The surface covered by this antibody Fv was a largely helical face of a plasmid stabilization protein from Alphaproteobacteria. It mixed small alanines, larger aliphatic side chains and aromatic rings with polar and charged groups. Every structure described here was computed, so each effect on binding should be read as a prediction rather than a measurement.

Target sequence: MTLVTWTETAIDDLQAHAAYIAQFNPYAASRIVRHLFTAGNSLATFPKSGKARSDGTRELAVVHPYILVYDIVEDEVRILRVWHGAQDRG

Starting Fv: VH: QVQLVQSGAEVKKPGASVKVSCKAFGYTFTRYAIHWVRQAPGQGLEWVGWINGDRDETNYAQKFQGRVTMTRDTSISTAYMELSRLRSDDTAVYYCARGDWTYYSLDIWGQGTMVTVSS VL: DIQMTQSPSSVSASVGDRVTIACRASESTLFSLNWYQQRPGKAPQLLIYARKKLQSGVPSRFSGSGSGTDFTLTINSLQPEDFATYYCQQAFFNPSTFGGGTKLEIK

Folding the sequences together gives this model.
Amino acid sequence: MTLVTWTETAIDDLQAHAAYIAQFNPYAASRIVRHLFTAGNSLATFPKSGKARSDGTRELAVVHPYILVYDIVEDEVRILRVWHGAQDRG
Amino acid sequence: QVQLVQSGAEVKKPGASVKVSCKAFGYTFTRYAIHWVRQAPGQGLEWVGWINGDRDETNYAQKFQGRVTMTRDTSISTAYMELSRLRSDDTAVYYCARGDWTYYSLDIWGQGTMVTVSS
Amino acid sequence: DIQMTQSPSSVSASVGDRVTIACRASESTLFSLNWYQQRPGKAPQLLIYARKKLQSGVPSRFSGSGSGTDFTLTINSLQPEDFATYYCQQAFFNPSTFGGGTKLEIK
Repeated sequence: MTLVTWTETAIDDLQAHAAYIAQFNPYAASRIVRHLFTAGNSLATFPKSGKARSDGTRELAVVHPYILVYDIVEDEVRILRVWHGAQDRG
Repeated sequence: QVQLVQSGAEVKKPGASVKVSCKAFGYTFTRYAIHWVRQAPGQGLEWVGWINGDRDETNYAQKFQGRVTMTRDTSISTAYMELSRLRSDDTAVYYCARGDWTYYSLDIWGQGTMVTVSS
Repeated sequence: DIQMTQSPSSVSASVGDRVTIACRASESTLFSLNWYQQRPGKAPQLLIYARKKLQSGVPSRFSGSGSGTDFTLTINSLQPEDFATYYCQQAFFNPSTFGGGTKLEIK
């Protein structure tokens, strides 16, 4: 069984995105956070569903414009970062 | 001063309904949710649900679905919780509390409203 | 539903002691883990939000830590006014759920 773990940094990223969105639409912040958390936890079932990156990590981009960056070590999926696609790729 | 002020204590018979009000002061009512949390005598805290301060959207604990209705009147910054078909195990202090959308923390609480349901 | 289990259910300690209260979630609660203090006959008050952030006006002897399913509230150098019941809460997932409470008695 594949365990999904959210790192402290990934949790902080998610919280920062929620706080930013809440300045404009507090309700939307809650819904985006729930969607991202659900998407990340789905990797317990489908750990390789994200696109492989050259540095050995993977990215899952199912909640636009956010990207979950994760790796797979033994029987664990580790959510490492939550990027905003347009900002974090540059 | 930021505060929530609740309506007074209620005594009801089984089968009746109760409506508790929660008036907000000192902040923008529509930027937050109002949560309702109850506490039976000598017991812990139990979440009942929340209502969005800005629009007619609610979320209720399944245990209360079908018996609880939460409403608001933004013109007077007031939230309401109505609980119907009361029974003796609904006896509790009912709190309203302000909940933010960022941290989901309940940072301002009303003083509580005792609702007693006696046969 | 996510069950929140607090331990111990009660603790007796002396002024100046360090007290740790544990809260365990049946599933990961992400960052929305909050701690409340409730004095007898009073409404609860927020102490800690987002697992580790101190609410304005709360003394620095209170701290929160943990992630995933295991969380702690720590009171360093216990004071007489800390006599109360403490509750953890996961607020993000429906339904929001509270721990059963930890009653702190000061000798």

Residues are numbered sequentially along each chain. At the start, the heavy chain lay over target Gln15, Ala19, Pro26, Tyr27 and Ser30. The light chain covered a patch that included target Ile11, Val33, Arg34 and Phe37, and formed salt bridges with target Glu8 and Asp12. Each candidate was made from, and compared with, the best design so far, called the incumbent.

## Candidate 1

Heavy-chain R55Y and T102V produced tighter predicted binding than the starting design. Tyr55 packed against target Tyr27 as the arginine had, while position 102 moved its contact from target Ala19 to Ala18. Heavy-chain Trp101 gained packing on target Ser30, and heavy-chain Glu57 lost its salt bridge to target Arg31. Valine replaces threonine's hydroxyl with a methyl, which plausibly suited the alanine surface, though neither mutation was tested alone. Both were carried forward.

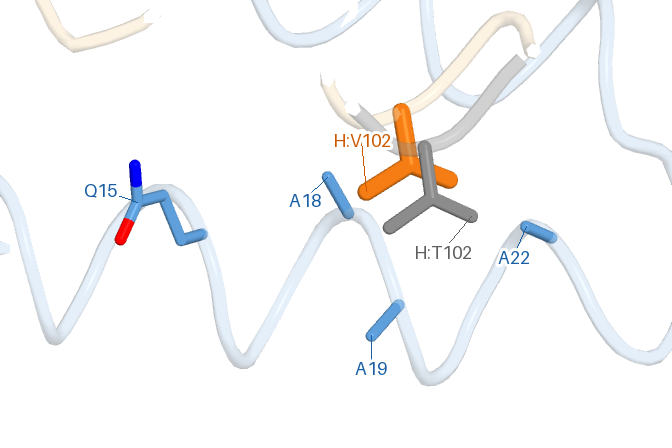
Heavy-chain T102V, with the old side chain gray, the new one orange, and target Gln15, Ala18, Ala19 and Ala22 blue. These views use one predicted model apiece and draw its polar contacts as dashes; some don't hold up in repeat predictions, and the text doesn't count them.

## Candidate 2

With heavy-chain Y55M and E57W and light-chain F31Y applied, predicted binding was greatly reduced. In the incumbent, both heavy-chain residues touched target Tyr27, and Phe31 lay against target Ile11, Leu14 and Val33. The candidate could not be placed reliably, so its contacts were unknown. An added hydroxyl may have been unwelcome on that nonpolar patch.

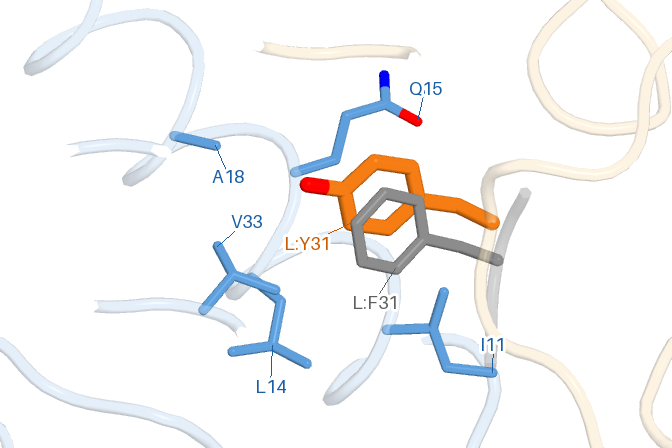
Light-chain F31Y with target Ile11, Leu14 and Val33.

## Candidate 3

With heavy-chain W101L and light-chain F93M, the Fv ranked below the incumbent in predicted binding. Leu101 still packed against target Pro26 and Tyr27, and its backbone hydrogen-bonded to Ser30, but Met93 lost hold of target Phe37. The hydrogen bond from heavy-chain Glu57 to target Tyr27 also disappeared. Broad rings probably covered these sites better than aliphatic side chains.

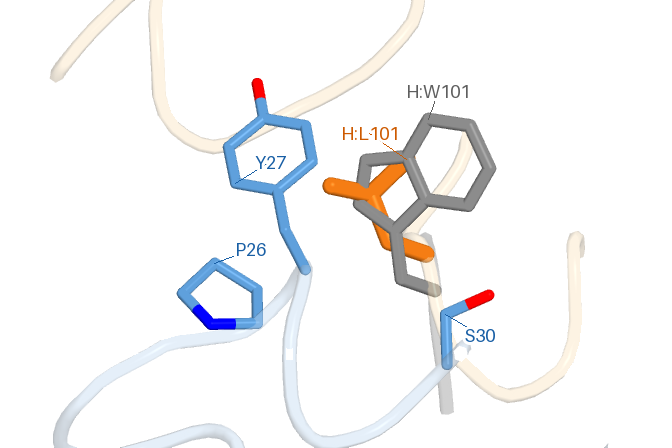
Heavy-chain W101L with target Pro26, Tyr27 and Ser30.

## Candidate 4

For heavy-chain Y103I with light-chain R51T, modelled binding strength was lower than the incumbent's. Ile103 only grazed target Gln15, where the tyrosine had packed. Thr51, short and uncharged, gave up the arginine's salt bridge to target Glu8 and its packing on Ile11. Either mutation could have been responsible.

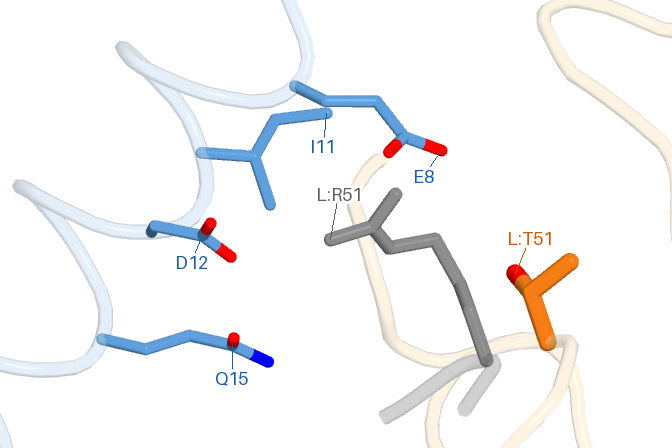
Light-chain R51T with target Glu8, Ile11 and Asp12.

## Candidate 5

In silico, the affinity of the heavy-chain Y104F, light-chain A91D variant improved over the incumbent's. Phe104 gave up a hydrogen bond to target Ser30 but packed against Val33 as well as Ser30 and Arg34, suggesting that a plain ring suited this site. Asp91 only brushed target Arg34, although their opposite charges may have helped. Both mutations were kept.

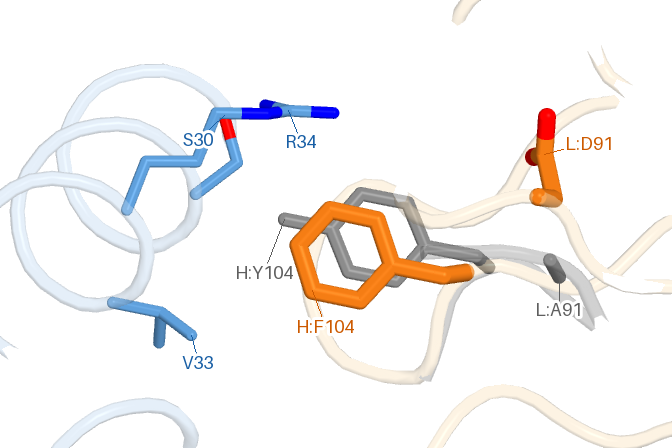
Heavy-chain Y104F and light-chain A91D with target Ser30, Val33 and Arg34.

## Candidate 6

Heavy-chain N52A and light-chain F92D produced much looser predicted binding than the incumbent. Ala52 lost only a marginal contact with target Tyr27. Asp92 kept the backbone hydrogen bond to target Arg34 and the contact with Phe37, but no longer packed against Val33 or Arg34. Light-chain Leu30 also left target Trp6 and Phe37. A small carboxylate was probably a poor substitute for the ring.

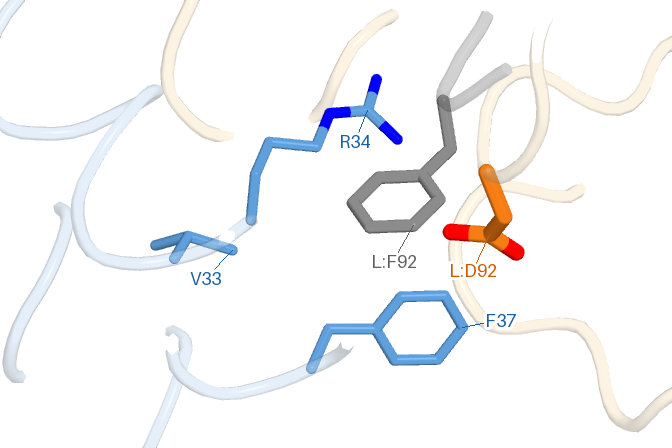
Light-chain F92D with target Val33, Arg34 and Phe37.

## Candidate 7

With heavy-chain W101T and light-chain R51Y and F93L applied, expected binding was sharply reduced. Trp101 had covered target Pro26, Tyr27 and Ser30, Arg51 had paired with target Glu8, and Phe93 had rested on target Phe37. No dependable complex emerged, so the damage could not be assigned among these sites.

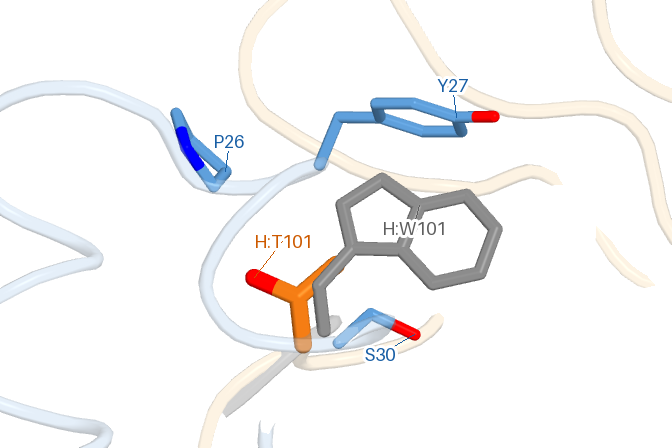
Heavy-chain W101T with target Pro26, Tyr27 and Ser30.

## Candidate 8

With heavy-chain F104Y and light-chain L30H and F31Y, the Fv ranked far below the incumbent in predicted binding. Leu30 had touched target Trp6 and Phe37, and both phenylalanines had met target Val33. Each mutation added polarity to these hydrophobic contacts, a plausible liability, but the new arrangement was too uncertain to interpret.

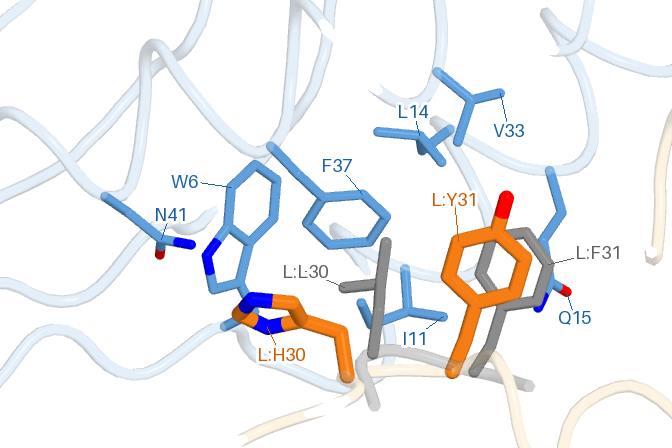
Light-chain F31Y and L30H with target Trp6, Ile11, Val33 and Phe37.

## Candidate 9

For heavy-chain W101N with Y103T, computed binding strength was lower than the incumbent's. Asn101 retained target Pro26 but lost Tyr27 and Ser30, while Thr103 dropped an already faint contact with target Gln15. Removing the broad indole ring seemed the likelier cause.

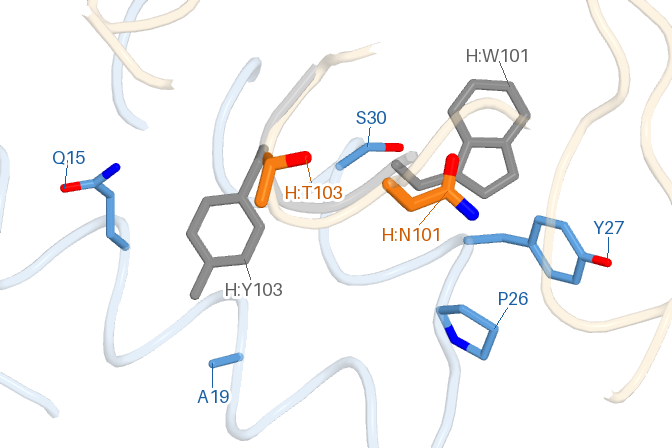
Heavy-chain W101N and Y103T with target Gln15, Pro26, Tyr27 and Ser30.

## Candidate 10

In silico, the affinity of the heavy-chain E57W, W101V variant declined steeply relative to the incumbent's. Glu57 had hydrogen-bonded to target Tyr27 and Trp101 had packed against it, so both mutations may have undermined the same site. The model offered no trustworthy placement with which to check this.

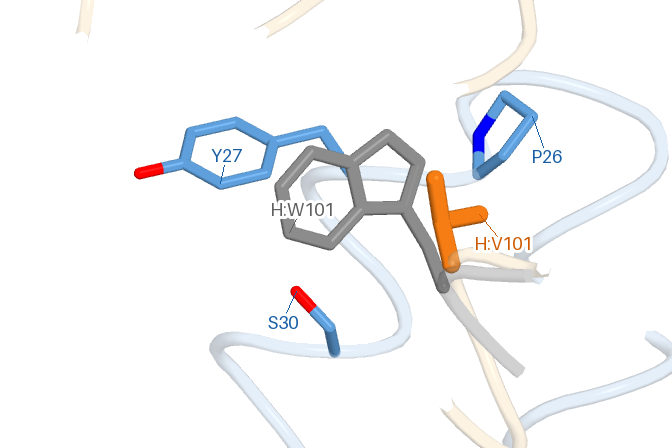
Heavy-chain W101V, laid onto the earlier design's pose, with target Pro26, Tyr27 and Ser30.

## Candidate 11

Heavy-chain G53T and Y55N with light-chain N94D produced tighter predicted binding than the incumbent. Positions 53 and 94 made no consistent contact with the target before or after, and Asn55 merely skimmed target Tyr27, against which the tyrosine had packed. The contacts did not explain the gain. All three mutations were carried forward.

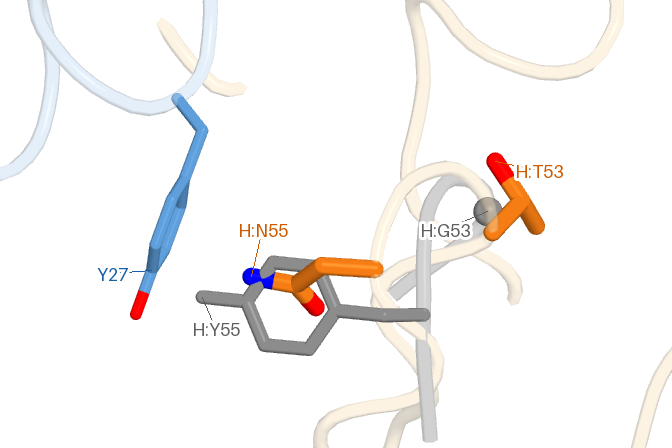
Heavy-chain Y55N and G53T with target Tyr27.

## Candidate 12

With light-chain D91P and F92T applied, modelled binding was greatly reduced. Phe92 had packed against target Val33, Arg34 and Phe37, whereas Thr92 scarcely reached Arg34 and lacked the backbone hydrogen bond to it. Pro91 lost the aspartate's glancing contact with that arginine. Lost packing probably mattered, and proline may also have constrained the loop.

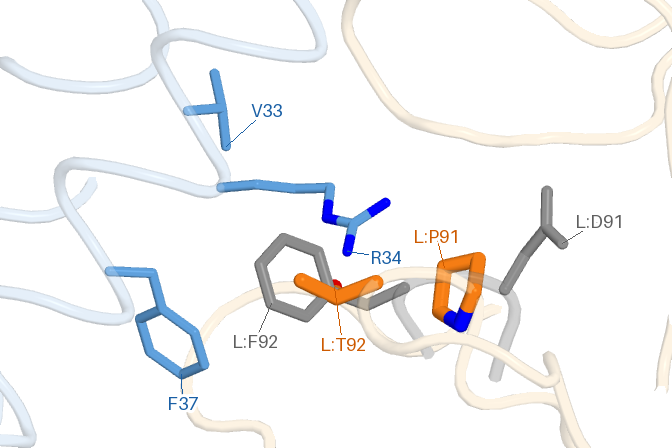
Light-chain F92T and D91P with target Val33, Arg34 and Phe37.

## Candidate 13

With heavy-chain V102Y and light-chain F92N, the Fv ranked far below the incumbent in predicted binding. Tyr102 exchanged target Ala18 for Ala16 and Ala19 and made a backbone hydrogen bond to Gln15, while Asn92 had no lasting target contact. The Fv shifted, breaking hydrogen bonds from heavy-chain Arg31 and Glu57 to target Ala22 and Tyr27, respectively. Added bulk, the missing light-chain ring, or both may have displaced it.

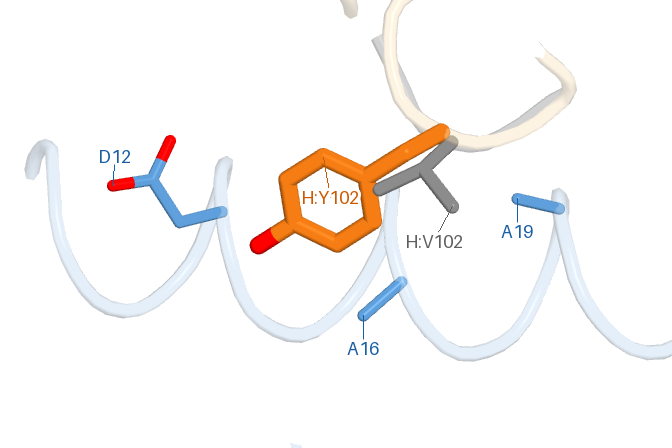
Heavy-chain V102Y, with the old binder laid onto the new pose, beside target Asp12, Ala16 and Ala19.

## Candidate 14

For heavy-chain V102L with Y103R, predicted binding strength was lower than the incumbent's. Leu102 reached target Ala19 and Ala22 in addition to Ala18, but Arg103 lost the faint contact with target Gln15, and light-chain Lys52 lost its salt bridge to target Glu8. The wider packing apparently did not compensate.

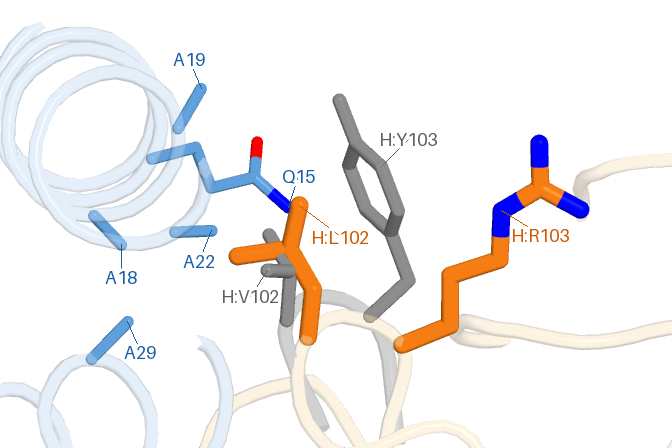
Heavy-chain V102L and Y103R with target Gln15, Ala18, Ala19 and Ala22.

## Candidate 15

In silico, the affinity of the variant with heavy-chain N52W and W101I and light-chain A50N fell far below the incumbent's. Trp52 gained packing on target Pro26 and Tyr27, and Asn50 hydrogen-bonded to target Gln15. However, Ile101 held only target Pro26, and heavy-chain Phe104 lost target Ser30. A tryptophan supplied from another loop seemed unable to replace Trp101.

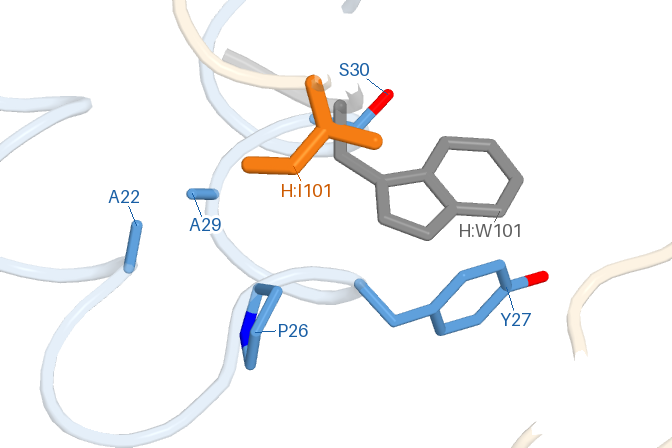
Heavy-chain W101I with target Pro26, Tyr27 and Ser30.

## Candidate 16

Heavy-chain Y103W and light-chain F92Y produced much looser predicted binding than the incumbent. Trp103 packed against target Gln15, previously only grazed. Tyr92 retained target Arg34 and Phe37 but lost Val33, and light-chain Leu30 left target Trp6. Even an added hydroxyl may have upset the fit at position 92, although the bulkier Trp103 could have contributed.

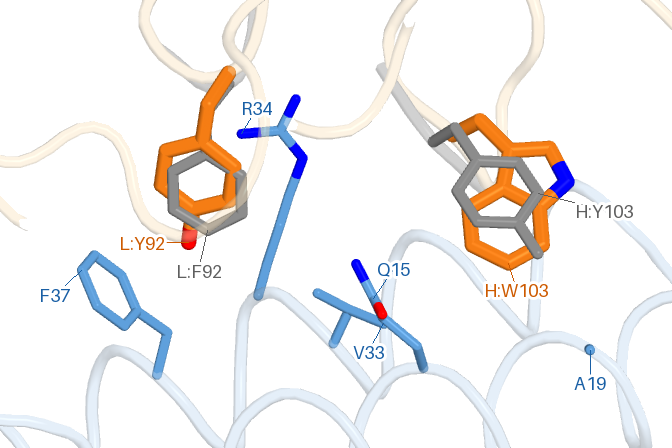
Light-chain F92Y and heavy-chain Y103W with target Gln15, Val33, Arg34 and Phe37.

## Candidate 17

With light-chain R51S and K52G applied, expected binding was sharply reduced. Both basic residues had formed salt bridges with target Glu8, and neither replacement maintained contact with the target. Lost charge pairing was the simplest explanation, though glycine may also have loosened the loop.

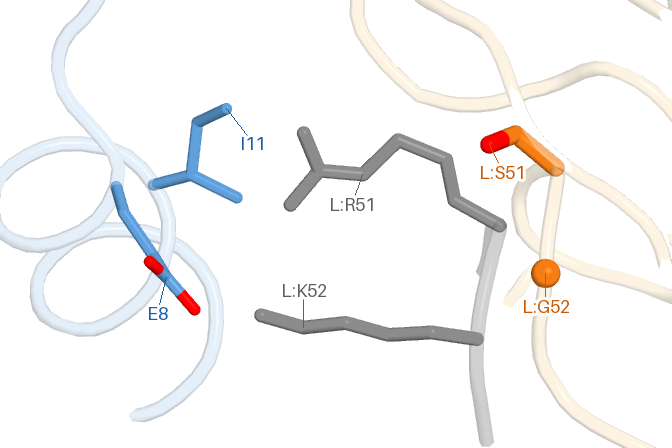
Light-chain R51S and K52G with target Glu8 and Ile11.

## Candidate 18

With heavy-chain W101F and F104W, the Fv ranked far below the incumbent in predicted binding. Phe101 kept the tryptophan's partners. Trp104 gained target Ala18, Ala29 and a hydrogen bond to Ser30, but left Arg34. Meanwhile, heavy-chain Val102 lost target Ala18, and heavy-chain Glu57 lost its hydrogen bond to target Tyr27, although other residues of its loop gained contact there. The larger ring at 104 may have crowded its neighbours.

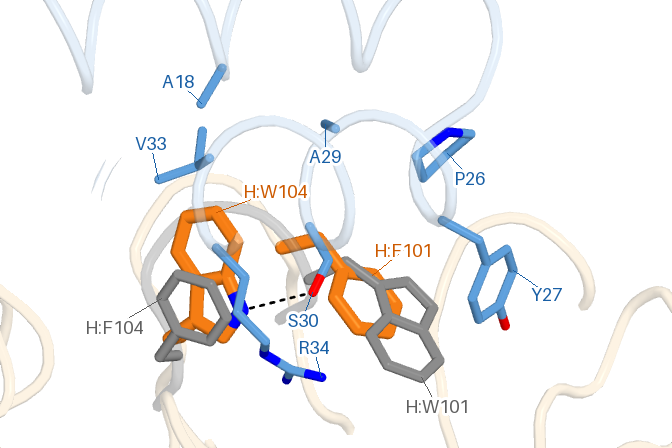
Heavy-chain F104W and W101F with target Ala18, Tyr27, Ser30 and Val33.

## The resulting design

Candidate 11 was the best overall, with predicted binding far better than that of the start. Relative to that design, it carried heavy-chain G53T, R55N, T102V and Y104F and light-chain A91D and N94D, and its interface was modelled with confidence.

Final Fv: VH: QVQLVQSGAEVKKPGASVKVSCKAFGYTFTRYAIHWVRQAPGQGLEWVGWINTDNDETNYAQKFQGRVTMTRDTSISTAYMELSRLRSDDTAVYYCARGDWVYFSLDIWGQGTMVTVSS VL: DIQMTQSPSSVSASVGDRVTIACRASESTLFSLNWYQQRPGKAPQLLIYARKKLQSGVPSRFSGSGSGTDFTLTINSLQPEDFATYYCQQDFFDPSTFGGGTKLEIK

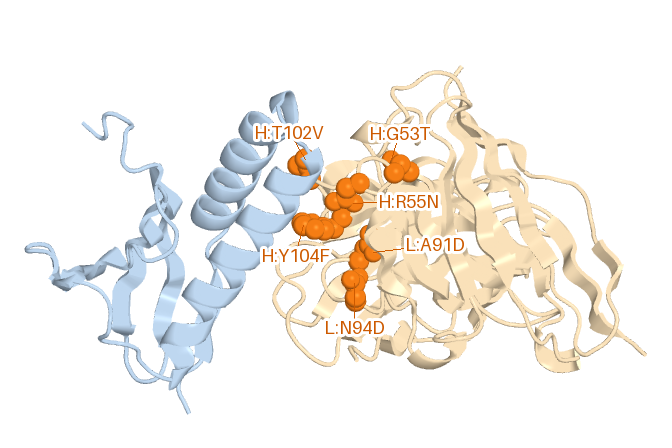
The final complex, with the target pale blue, the binder pale orange, and side chains that differ from the start as orange spheres.

## What the predictions favored

Because mutations always came in groups, preferences at single positions remained inferences. The predictions favored an aromatic, largely nonpolar core. Heavy-chain Trp101 covered target Pro26, Tyr27 and Ser30, heavy-chain Phe104 met target Ser30, Val33 and Arg34, and the compact heavy-chain Val102 sat on target Ala18. Light-chain Phe92 spanned target Val33, Arg34 and Phe37, with light-chain Leu30 and Phe93 also on Phe37, while light-chain Phe31 covered target Ile11, Gln15 and Val33.

Around this core, they favored positive charges at light-chain positions 51 and 52 facing target Glu8. They also retained hydrogen bonds from heavy-chain Glu57 to target Tyr27, and from heavy-chain Arg31, which was never varied, to the backbone of target Ala22 and Gln23. Heavy-chain position 55 did not appear to need a ring.

The changes to avoid were replacing heavy-chain Trp101 or light-chain Phe92, even with another aromatic residue, adding polarity to the light-chain hydrophobic contacts, and removing the basic pair. Candidates that enlarged heavy-chain Val102 or Phe104, or replaced heavy-chain Tyr103, also fared worse. New contacts elsewhere did not rescue predicted binding once the core was disturbed.